# Side-chain substitutions in a nanobody against bacteriophage CI

The target was the bacteriophage regulatory protein CI, or possibly a single domain of it. Its binding site consisted of largely hydrophobic strands, bordered by helices and loops bearing polar and charged residues.

Target sequence: MEILHSVEYAPAEARHMFDGRKAENIRIINVRGDSMSGTIEPGDLLFVDISVKSFDGDGIYAFLYDDTAHVKRLQKMKDKLLVISDNKSYAAWDPIEKDEMNRVFVFGKVIGSMPQTYRKHG

Starting nanobody sequence: QVQLQESGGGLVQPGGSLRLSCAASGFTFSSYDMSWVRQAPGEGREWVSSILAHNGDTYYADSVKGRFTIARDNVKNTLYLLMDSLKSDDTAVYYCARHDFITYFLSWGQGTQVTVSS

Computed backbone of the complex, before any changes:
């Protein structure tokens, strides 16, 4: 899958969207797949805070698990980590147990998204 | 041809120290976030530490925080892991890993064995 925006730095005009997070820590990537549809649609731009390297509270994360990249909602419930697809046609994962949580390699936390529309004019 | 070559592992007593090195070639080292990942016998791979390319900020798993230090030398294209106060639970093969943020993929080397025993 080709990622349209792999820059290490968010545009200056987007800084207000980041709630005081350091702009140099924000990366922009495209969504692949539809497992988060209803919240994030395929082709949307994601704003990812790459200074988040482990679970730091309920939210949407970009992470590697079992050598496969994911964008999913993570939620802590007692001593387990729930991995949730907001597209309800996807089955929920079996929860990740406490002793397995460091096997979720967090690349960053998704702090925002926006639609991207291409229009050809030539 | 990404190449990552770890070294510096060995046998050490509890409470001891080691410095791991990872020589990087085949890519622009200073442009990539880097991590250490470890794998104990019979276990899956476990994230240990990361360092960001653009500002050098460092992050650690709770199990090593305060004992391990990640560092990079962009002139020598080398990643380091300074390990102090080693415990038997730190016994593992340690891998240097390059982040490909575009694909969330890790490229890693062959690893270096660290054994902490009395």
């Amino acid at each position: 899958m080709e990622i349209l925006h792999s820059v290490e730095y968010a545009p200056a005009e987007a800084r207000h969207m980041f709630d005081g997070r350091k702009a140099e820590n924000i990366r922009i990537i495209n969504v692949r797949g539809d497992s988060m549809s209803g919240t994030i649609e395929p082709g949307d731009l994601l704003f990812v805070d790459i200074s988040v390297k482990s679970f730091d509270g309920d939210g949407i994360y970009a992470f590697l698990y079992d050598d496969t990249a994911h964008v999913k909602r993570l939620q802590k419930m007692k001593d387990k980590l729930l991995v949730i697809s907001d597209n309800k046609s996807y089955a929920a994962w079996d929860p990740i147990e406490k002793d397995e949580m460091n096997r979720v390699f967090v690349f960053g936390k998704v702090i925002g998204s926006m639609p991207q529309t291409y229009r050809k004019h030539g | 041809q990404v190449q990552l070559q770890e070294s510096g592992g060995g046998l050490v007593q509890p409470g001891g120290s080691l410095r791991l090195s990872c020589a990087a070639s085949g890519f622009t080292f200073s442009s990539y976030d880097m991590s250490w990942v470890r794998q104990a016998p019979g276990e899956g791979r476990e994230w240990v530490s990361s360092i960001l390319a653009h500002n050098g900020d460092t992050y650690y798993a709770d199990s090593v925080k305060g004992r391990f230090t990640i560092a990079r030398d962009n002139v020598k294209n080398t990643l380091y892991l300074l390990m102090d106060s080693l415990k038997s639970d730190d016994t593992a093969v340690y891998y240097c890993a390059r982040h490909d943020f575009i694909t969330y993929f890790l490229s890693w080397g062959q690893g270096t064995q660290v054994t902490v025993s009395s």

All structures and outcomes here were computed from predicted interfaces rather than measured. Residues are numbered sequentially along each chain, not by an antibody scheme, and belong to the nanobody unless labelled as the target's. Each variant was built on and compared with the working design, the best so far, and its substitutions were carried forward only where stated.

## 1. H54->F

H54, in the CDR2 loop, lay against target E24 and N25, hydrogen-bonding to the backbone of target E24 and to target N25 and R27. When phenylalanine was introduced, the prediction was impaired binding. The new ring could not be placed reliably. Phenylalanine lacks histidine's ring nitrogens, so the loss of hydrogen bonds was a likely cause.

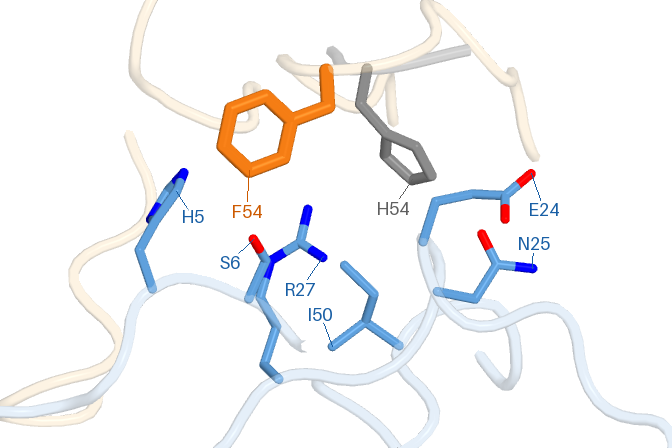
H54->F is shown with the old side chain gray, the new one orange and target residues, including E24, N25 and R27, blue. Throughout, dashed lines are the polar contacts of just the one model drawn; the text goes by what most predictions agree on, which may be fewer bonds.

## 2. Y59->H

Y59, also in CDR2, rested on target loop residues S51 and K53. Carrying histidine there, the modelled complex appeared less stable than the working design. The new contacts were uncertain, although the smaller, more polar ring may have covered this loop less well.

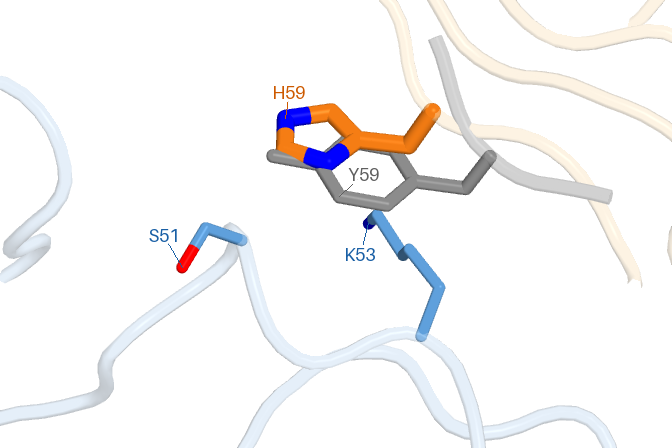
Y59->H is shown beside target S51 and K53.

## 3. H54->R/F101->V

This variant altered both the hydrogen-bonding H54 and the CDR3 residue F101, which touched target R27, I29, V48, I50 and F107. Predicted affinity worsened greatly. No dependable arrangement emerged for either new residue. Arginine might have been repelled by target R27, and valine might have been too short, but their effects could not be separated.

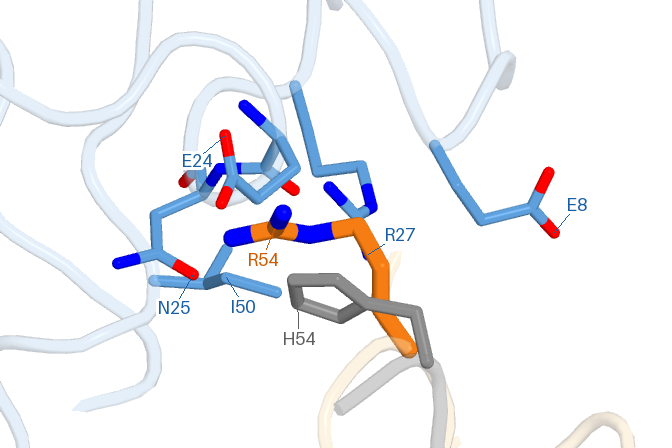
H54->R is laid onto the earlier design's pose, near target E24, N25 and R27.

## 4. H99->E/F105->S

In CDR3, H99 only grazed target K53, and the nanobody's F105 only grazed target F107. Predicted affinity after the two substitutions stood above that of the working design, and both were carried forward. E99 formed a salt bridge with target K53 and lay against target F105, while S105 brushed target L64 and F107. Pairing a carboxylate with the lysine was a plausible source of the gain, though neither substitution was tested alone.

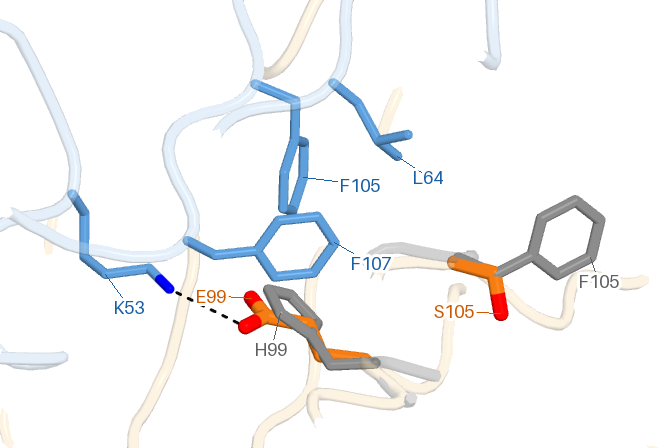
H99->E/F105->S is shown with target K53, L64, F105 and F107.

## 5. I102->S

I102 in CDR3 contacted target I3. With serine introduced, the computed verdict was essentially no change in binding. S102 met target E2 instead, and Y104 lost its contact with target A62. Hydrophobic contact near the end of the target chain therefore seemed to contribute little.

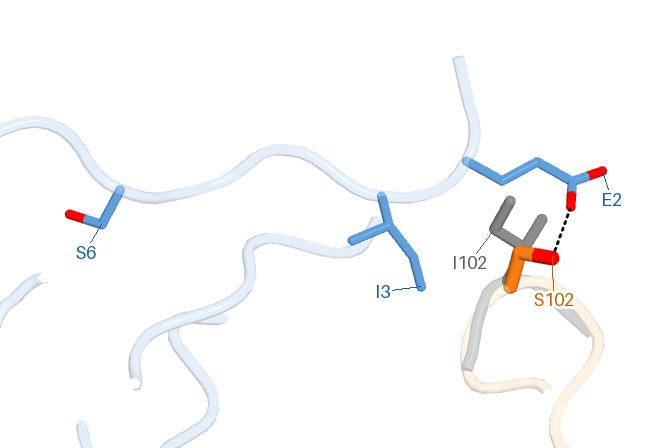
I102->S is shown near target E2, I3 and S6.

## 6. S105->R

S105 had only glancing contact with target L64 and F107. Carrying arginine, the predicted complex appeared about as stable as the working design. R105 scarcely reached target F107, and L52 lost contact with target I50. That such different side chains fared alike suggested a peripheral position.

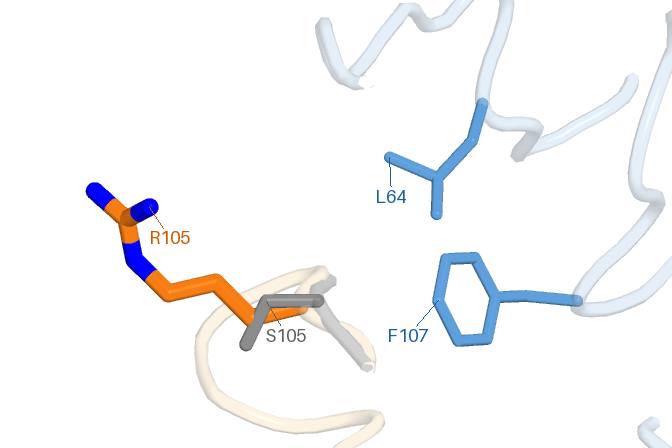
S105->R is shown beside target L64 and F107.

## 7. S50->N/F101->L

S50 in CDR2 lightly touched target K53, while F101 spanned target R27, I29, V48, I50 and F107. Computed affinity for the target worsened. N50 settled against target K53, but L101 kept only target R27, I29 and F107, and Y104 parted from target A62. Leucine may have fitted the hydrophobic patch poorly, although a cost from asparagine could not be excluded.

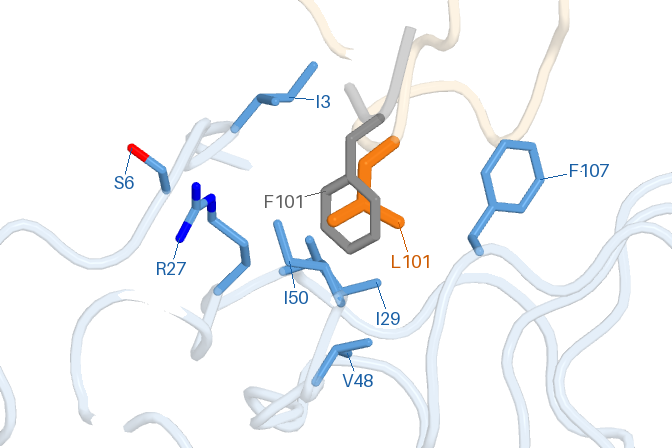
F101->L is shown among target R27, I29, V48, I50 and F107.

## 8. Y104->F

Y104 in CDR3 sat against target I29, A62, A69 and F107. After removal of its hydroxyl, expected affinity exceeded that of the working design, and F104 was retained. The ring touched the same residues, so contacts alone did not explain the gain. Burying a hydroxyl without a hydrogen-bond partner is costly, and phenylalanine may have avoided that cost among these nonpolar side chains.

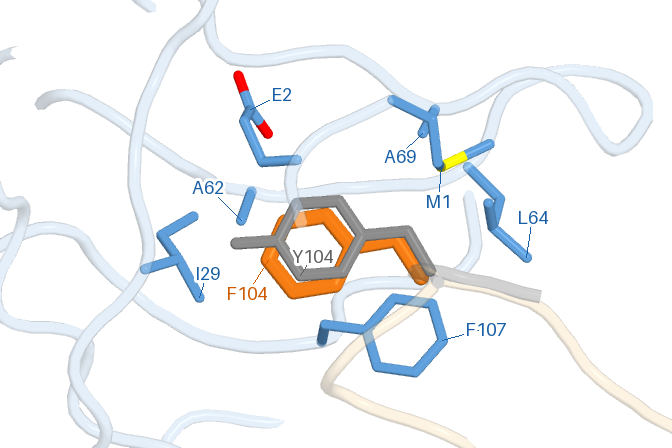
Y104->F is shown with target I29, A62, A69 and F107.

## 9. N55->L/L106->Y

N55 in CDR2 skimmed target N25, and L106 in CDR3 nestled against target L64, F105 and F107. When both were replaced, the prediction was severely impaired binding. L55 made no lasting contact, Y106 lost target L64, and H54 lost its hold on target N25 and its bond to the backbone of target E24. A disturbed CDR2 loop, an oversized ring at position 106, or both could have been responsible.

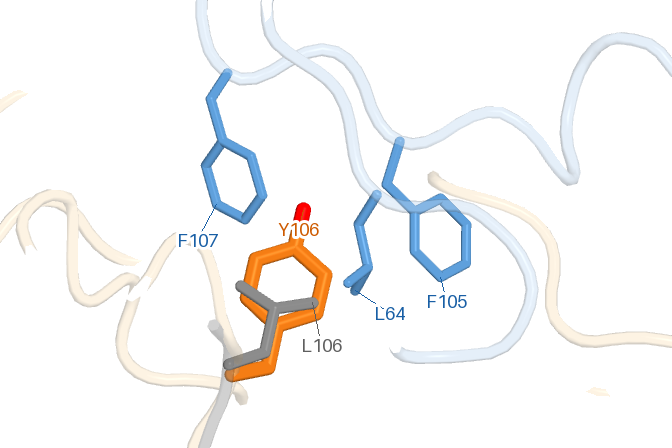
L106->Y is shown beside target L64, F105 and F107.

## 10. T103->L

T103 in CDR3 made marginal contact with target M1. With leucine in its place, the modelled complex seemed about as stable as the working design. L103 found no consistent partner, which probably explained why the added hydrophobic surface brought no benefit.

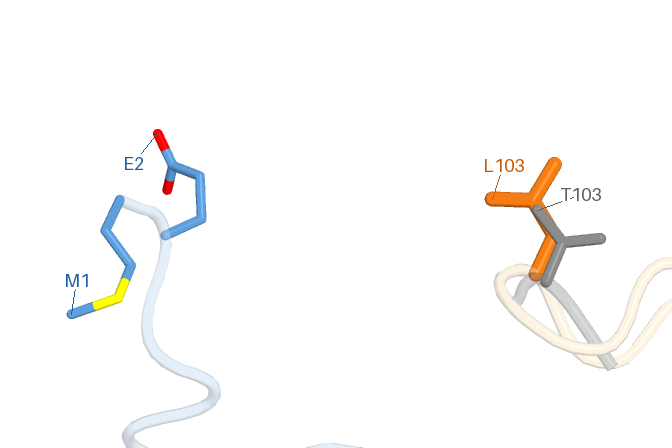
T103->L is shown near target M1 and E2.

## 11. N55->G/F104->Y

N55 lay just within reach of target N25, while F104 covered target I29, A62, A69 and F107. Predicted affinity fell sharply with this pair. G55 had no stable contact, and Y104 lacked the one with target A62. Elsewhere, H54 separated from target E24, E46 stopped packing against target N102, and D57 approached the like-charged target E24, although Y59 gained a hydrogen bond to target N25. Flexible glycine may have loosened CDR2, compounding the cost of the restored hydroxyl.

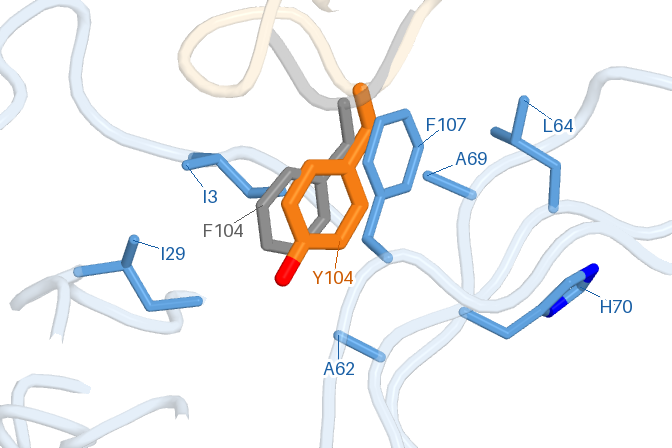
F104->Y is shown among target I29, A62, A69 and F107.

## 12. F104->R

Here arginine replaced the ring that faced target I29, A62, A69 and F107. Computed affinity afterwards stood far below that of the working design. The position of R104 remained unresolved. A charged group probably suited this nonpolar patch even less than the tyrosine hydroxyl had.

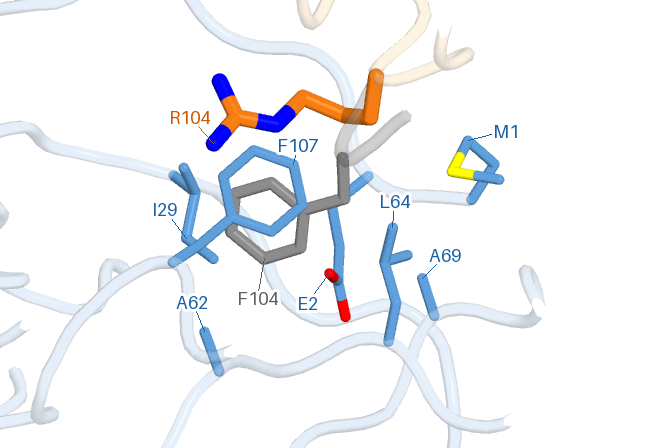
F104->R is laid onto the earlier design's pose, near target I29, A62, A69 and F107.

## 13. D33->E/F104->Y

D33 in CDR1 only brushed target I50, and F104 occupied the patch formed by target I29, A62, A69 and F107. With both substitutions introduced, the prediction was little change in binding. The longer E33 formed a salt bridge with target R27 and leaned on target I50. Y104 kept the ring's contacts, and S50 engaged target K53. Since tyrosine alone had been less favorable than phenylalanine, E33 may have offset its cost.

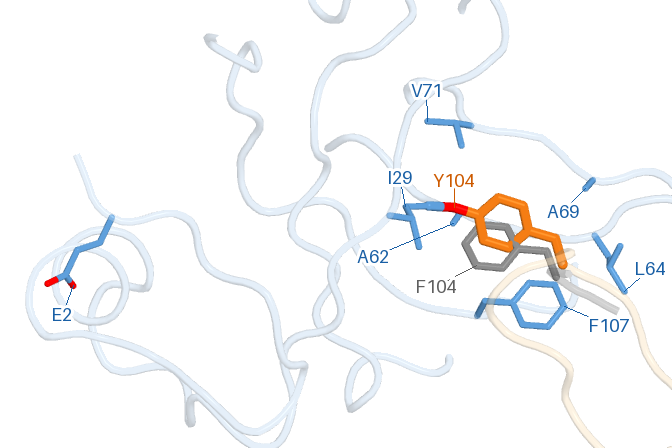
F104->Y is shown with target I29, A62, A69, V71 and F107.

## 14. H54->S

H54 still hydrogen-bonded to target E24, N25 and R27. Carrying serine, the complex was predicted to be less stable than the working design. S54 made only faint contact with target E24 and R27. Although polar, serine was probably too short to bridge the partners that histidine reached.

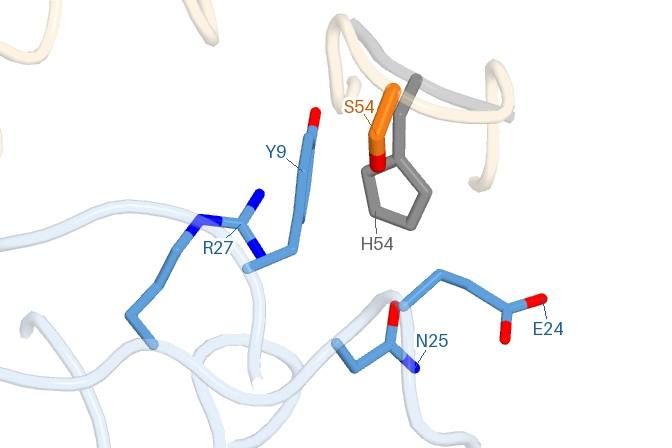
H54->S is shown beside target Y9, E24, N25 and R27.

## 15. Y59->D/F101->N

Y59 rested on target S51 and K53, whereas F101, in the current working design, packed only against target R27. Expected affinity dropped steeply. D59 hardly touched target S51 and K53, and N101 merely grazed target I50, K53 and F107, though L52 gained contact with target S51. Exchanging two aromatic rings for small polar groups likely sacrificed packing, and aspartate formed no compensating salt bridge with the lysine.

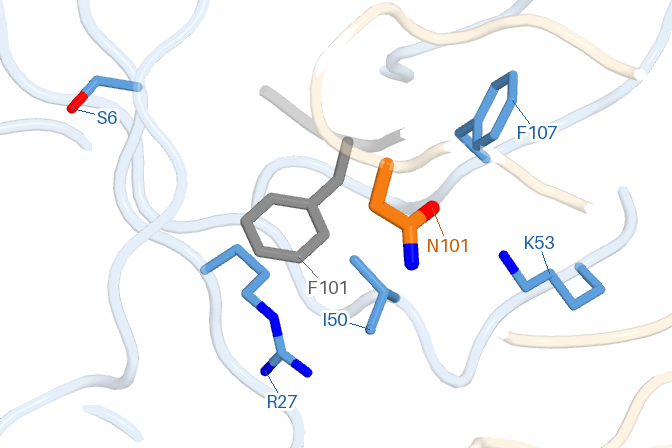
F101->N is shown near target R27, I50, K53 and F107.

## 16. F101->I

This variant changed only F101, the ring lying against target R27. Predicted affinity afterwards stood above that of the working design, and I101 was kept. Isoleucine packed against target V48 and F107, exchanging a charged neighbor for hydrophobic ones. Its branching close to the backbone may have suited this surface, since leucine, of equal size, had missed target V48 in an earlier background.

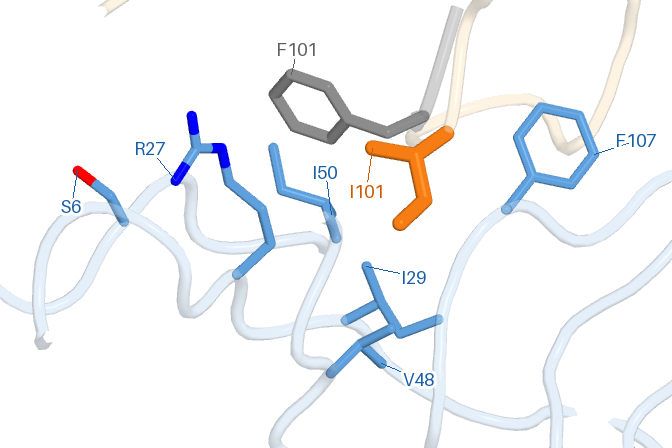
F101->I is shown among target R27, I29, V48, I50 and F107.

## 17. E99->H/I101->F

Two starting residues returned together, replacing E99, which engaged target K53 and F105, and I101, which touched target V48 and F107. The computed verdict was impaired binding. H99 lay against target F105 and F107 with no salt bridge, F101 met target I50 and F107, and framework R45 lost its salt bridge with target D67. Lost charge pairing and altered packing could each have contributed.

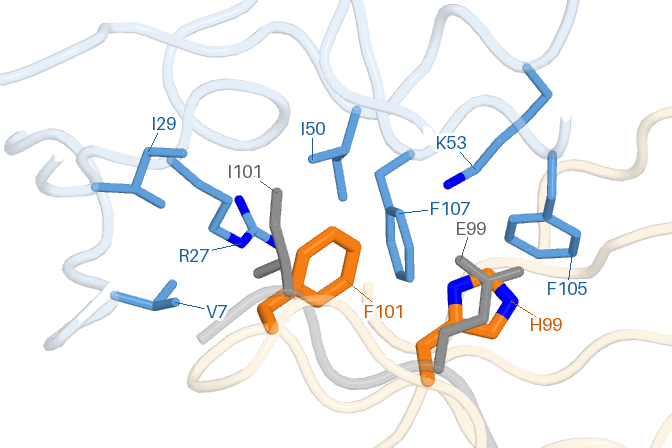
E99->H/I101->F is shown with target I50, K53, F105 and F107.

## 18. H54->S

Serine again replaced H54, which had kept its bonds to target E24, N25 and R27 in the design containing I101. The modelled complex appeared less stable than the working design. S54 only skimmed target Y9, E24 and R27. N55 gained contact with target E24 and D57 formed a salt bridge with target K22, but these apparently could not replace the histidine's hydrogen bonds.

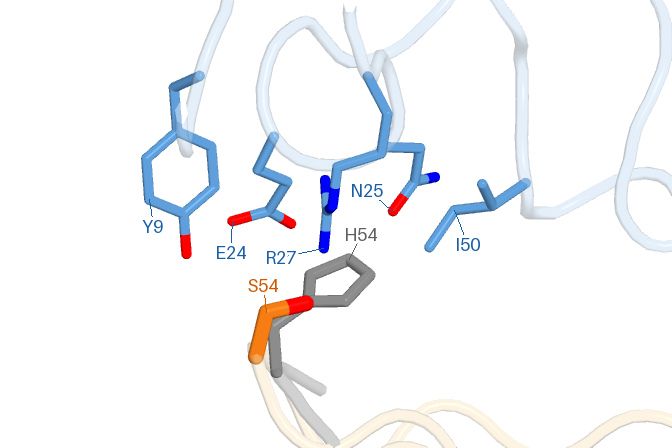
H54->S is shown near target Y9, E24, N25, R27 and I50.

## The final design and the target's preferences

The best design was variant 16, carrying H99->E/F101->I/Y104->F/F105->S relative to the start. Its predicted binding was far better than that of the starting nanobody, and its interface was modelled with moderate confidence.

Final sequence: QVQLQESGGGLVQPGGSLRLSCAASGFTFSSYDMSWVRQAPGEGREWVSSILAHNGDTYYADSVKGRFTIARDNVKNTLYLLMDSLKSDDTAVYYCAREDIITFSLSWGQGTQVTVSS

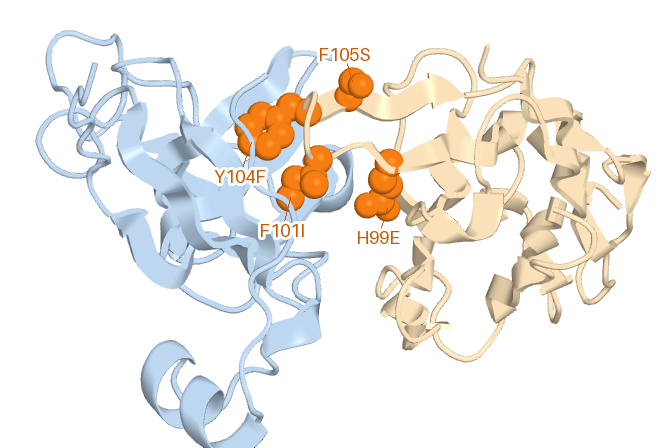
The whole final complex is shown with the target pale blue, the nanobody pale orange and the side chains that differ from the start as orange spheres.

The predictions favored a hydrophobic CDR3 face on the target's strands: isoleucine at 101 against target V48 and F107, phenylalanine at 104 against target A62, A69 and V71, and leucine at 106 against target L64, F105 and F107. S35, V37 and W47 added packing around target F105, and W47 made a backbone hydrogen bond with target N102.

Around this core, they favored histidine at 54 for hydrogen bonds to target E24, N25 and R27, and tyrosine at 59 over target S51 and K53. Salt bridges joined E99 to target K53 and R45 to target D67, although the evidence for glutamate at 99, like that for leucine at 106, came only from paired substitutions. Serine at 102, leucine at 103 and arginine at 105 were tolerated without benefit.

The predictions disfavored a hydroxyl or positive charge at 104, a short or nonpolar side chain at 54, and histidine at 59. With less certainty, because the changes came in pairs, they also argued against replacing N55, enlarging L106, or placing small polar residues at 59 and 101.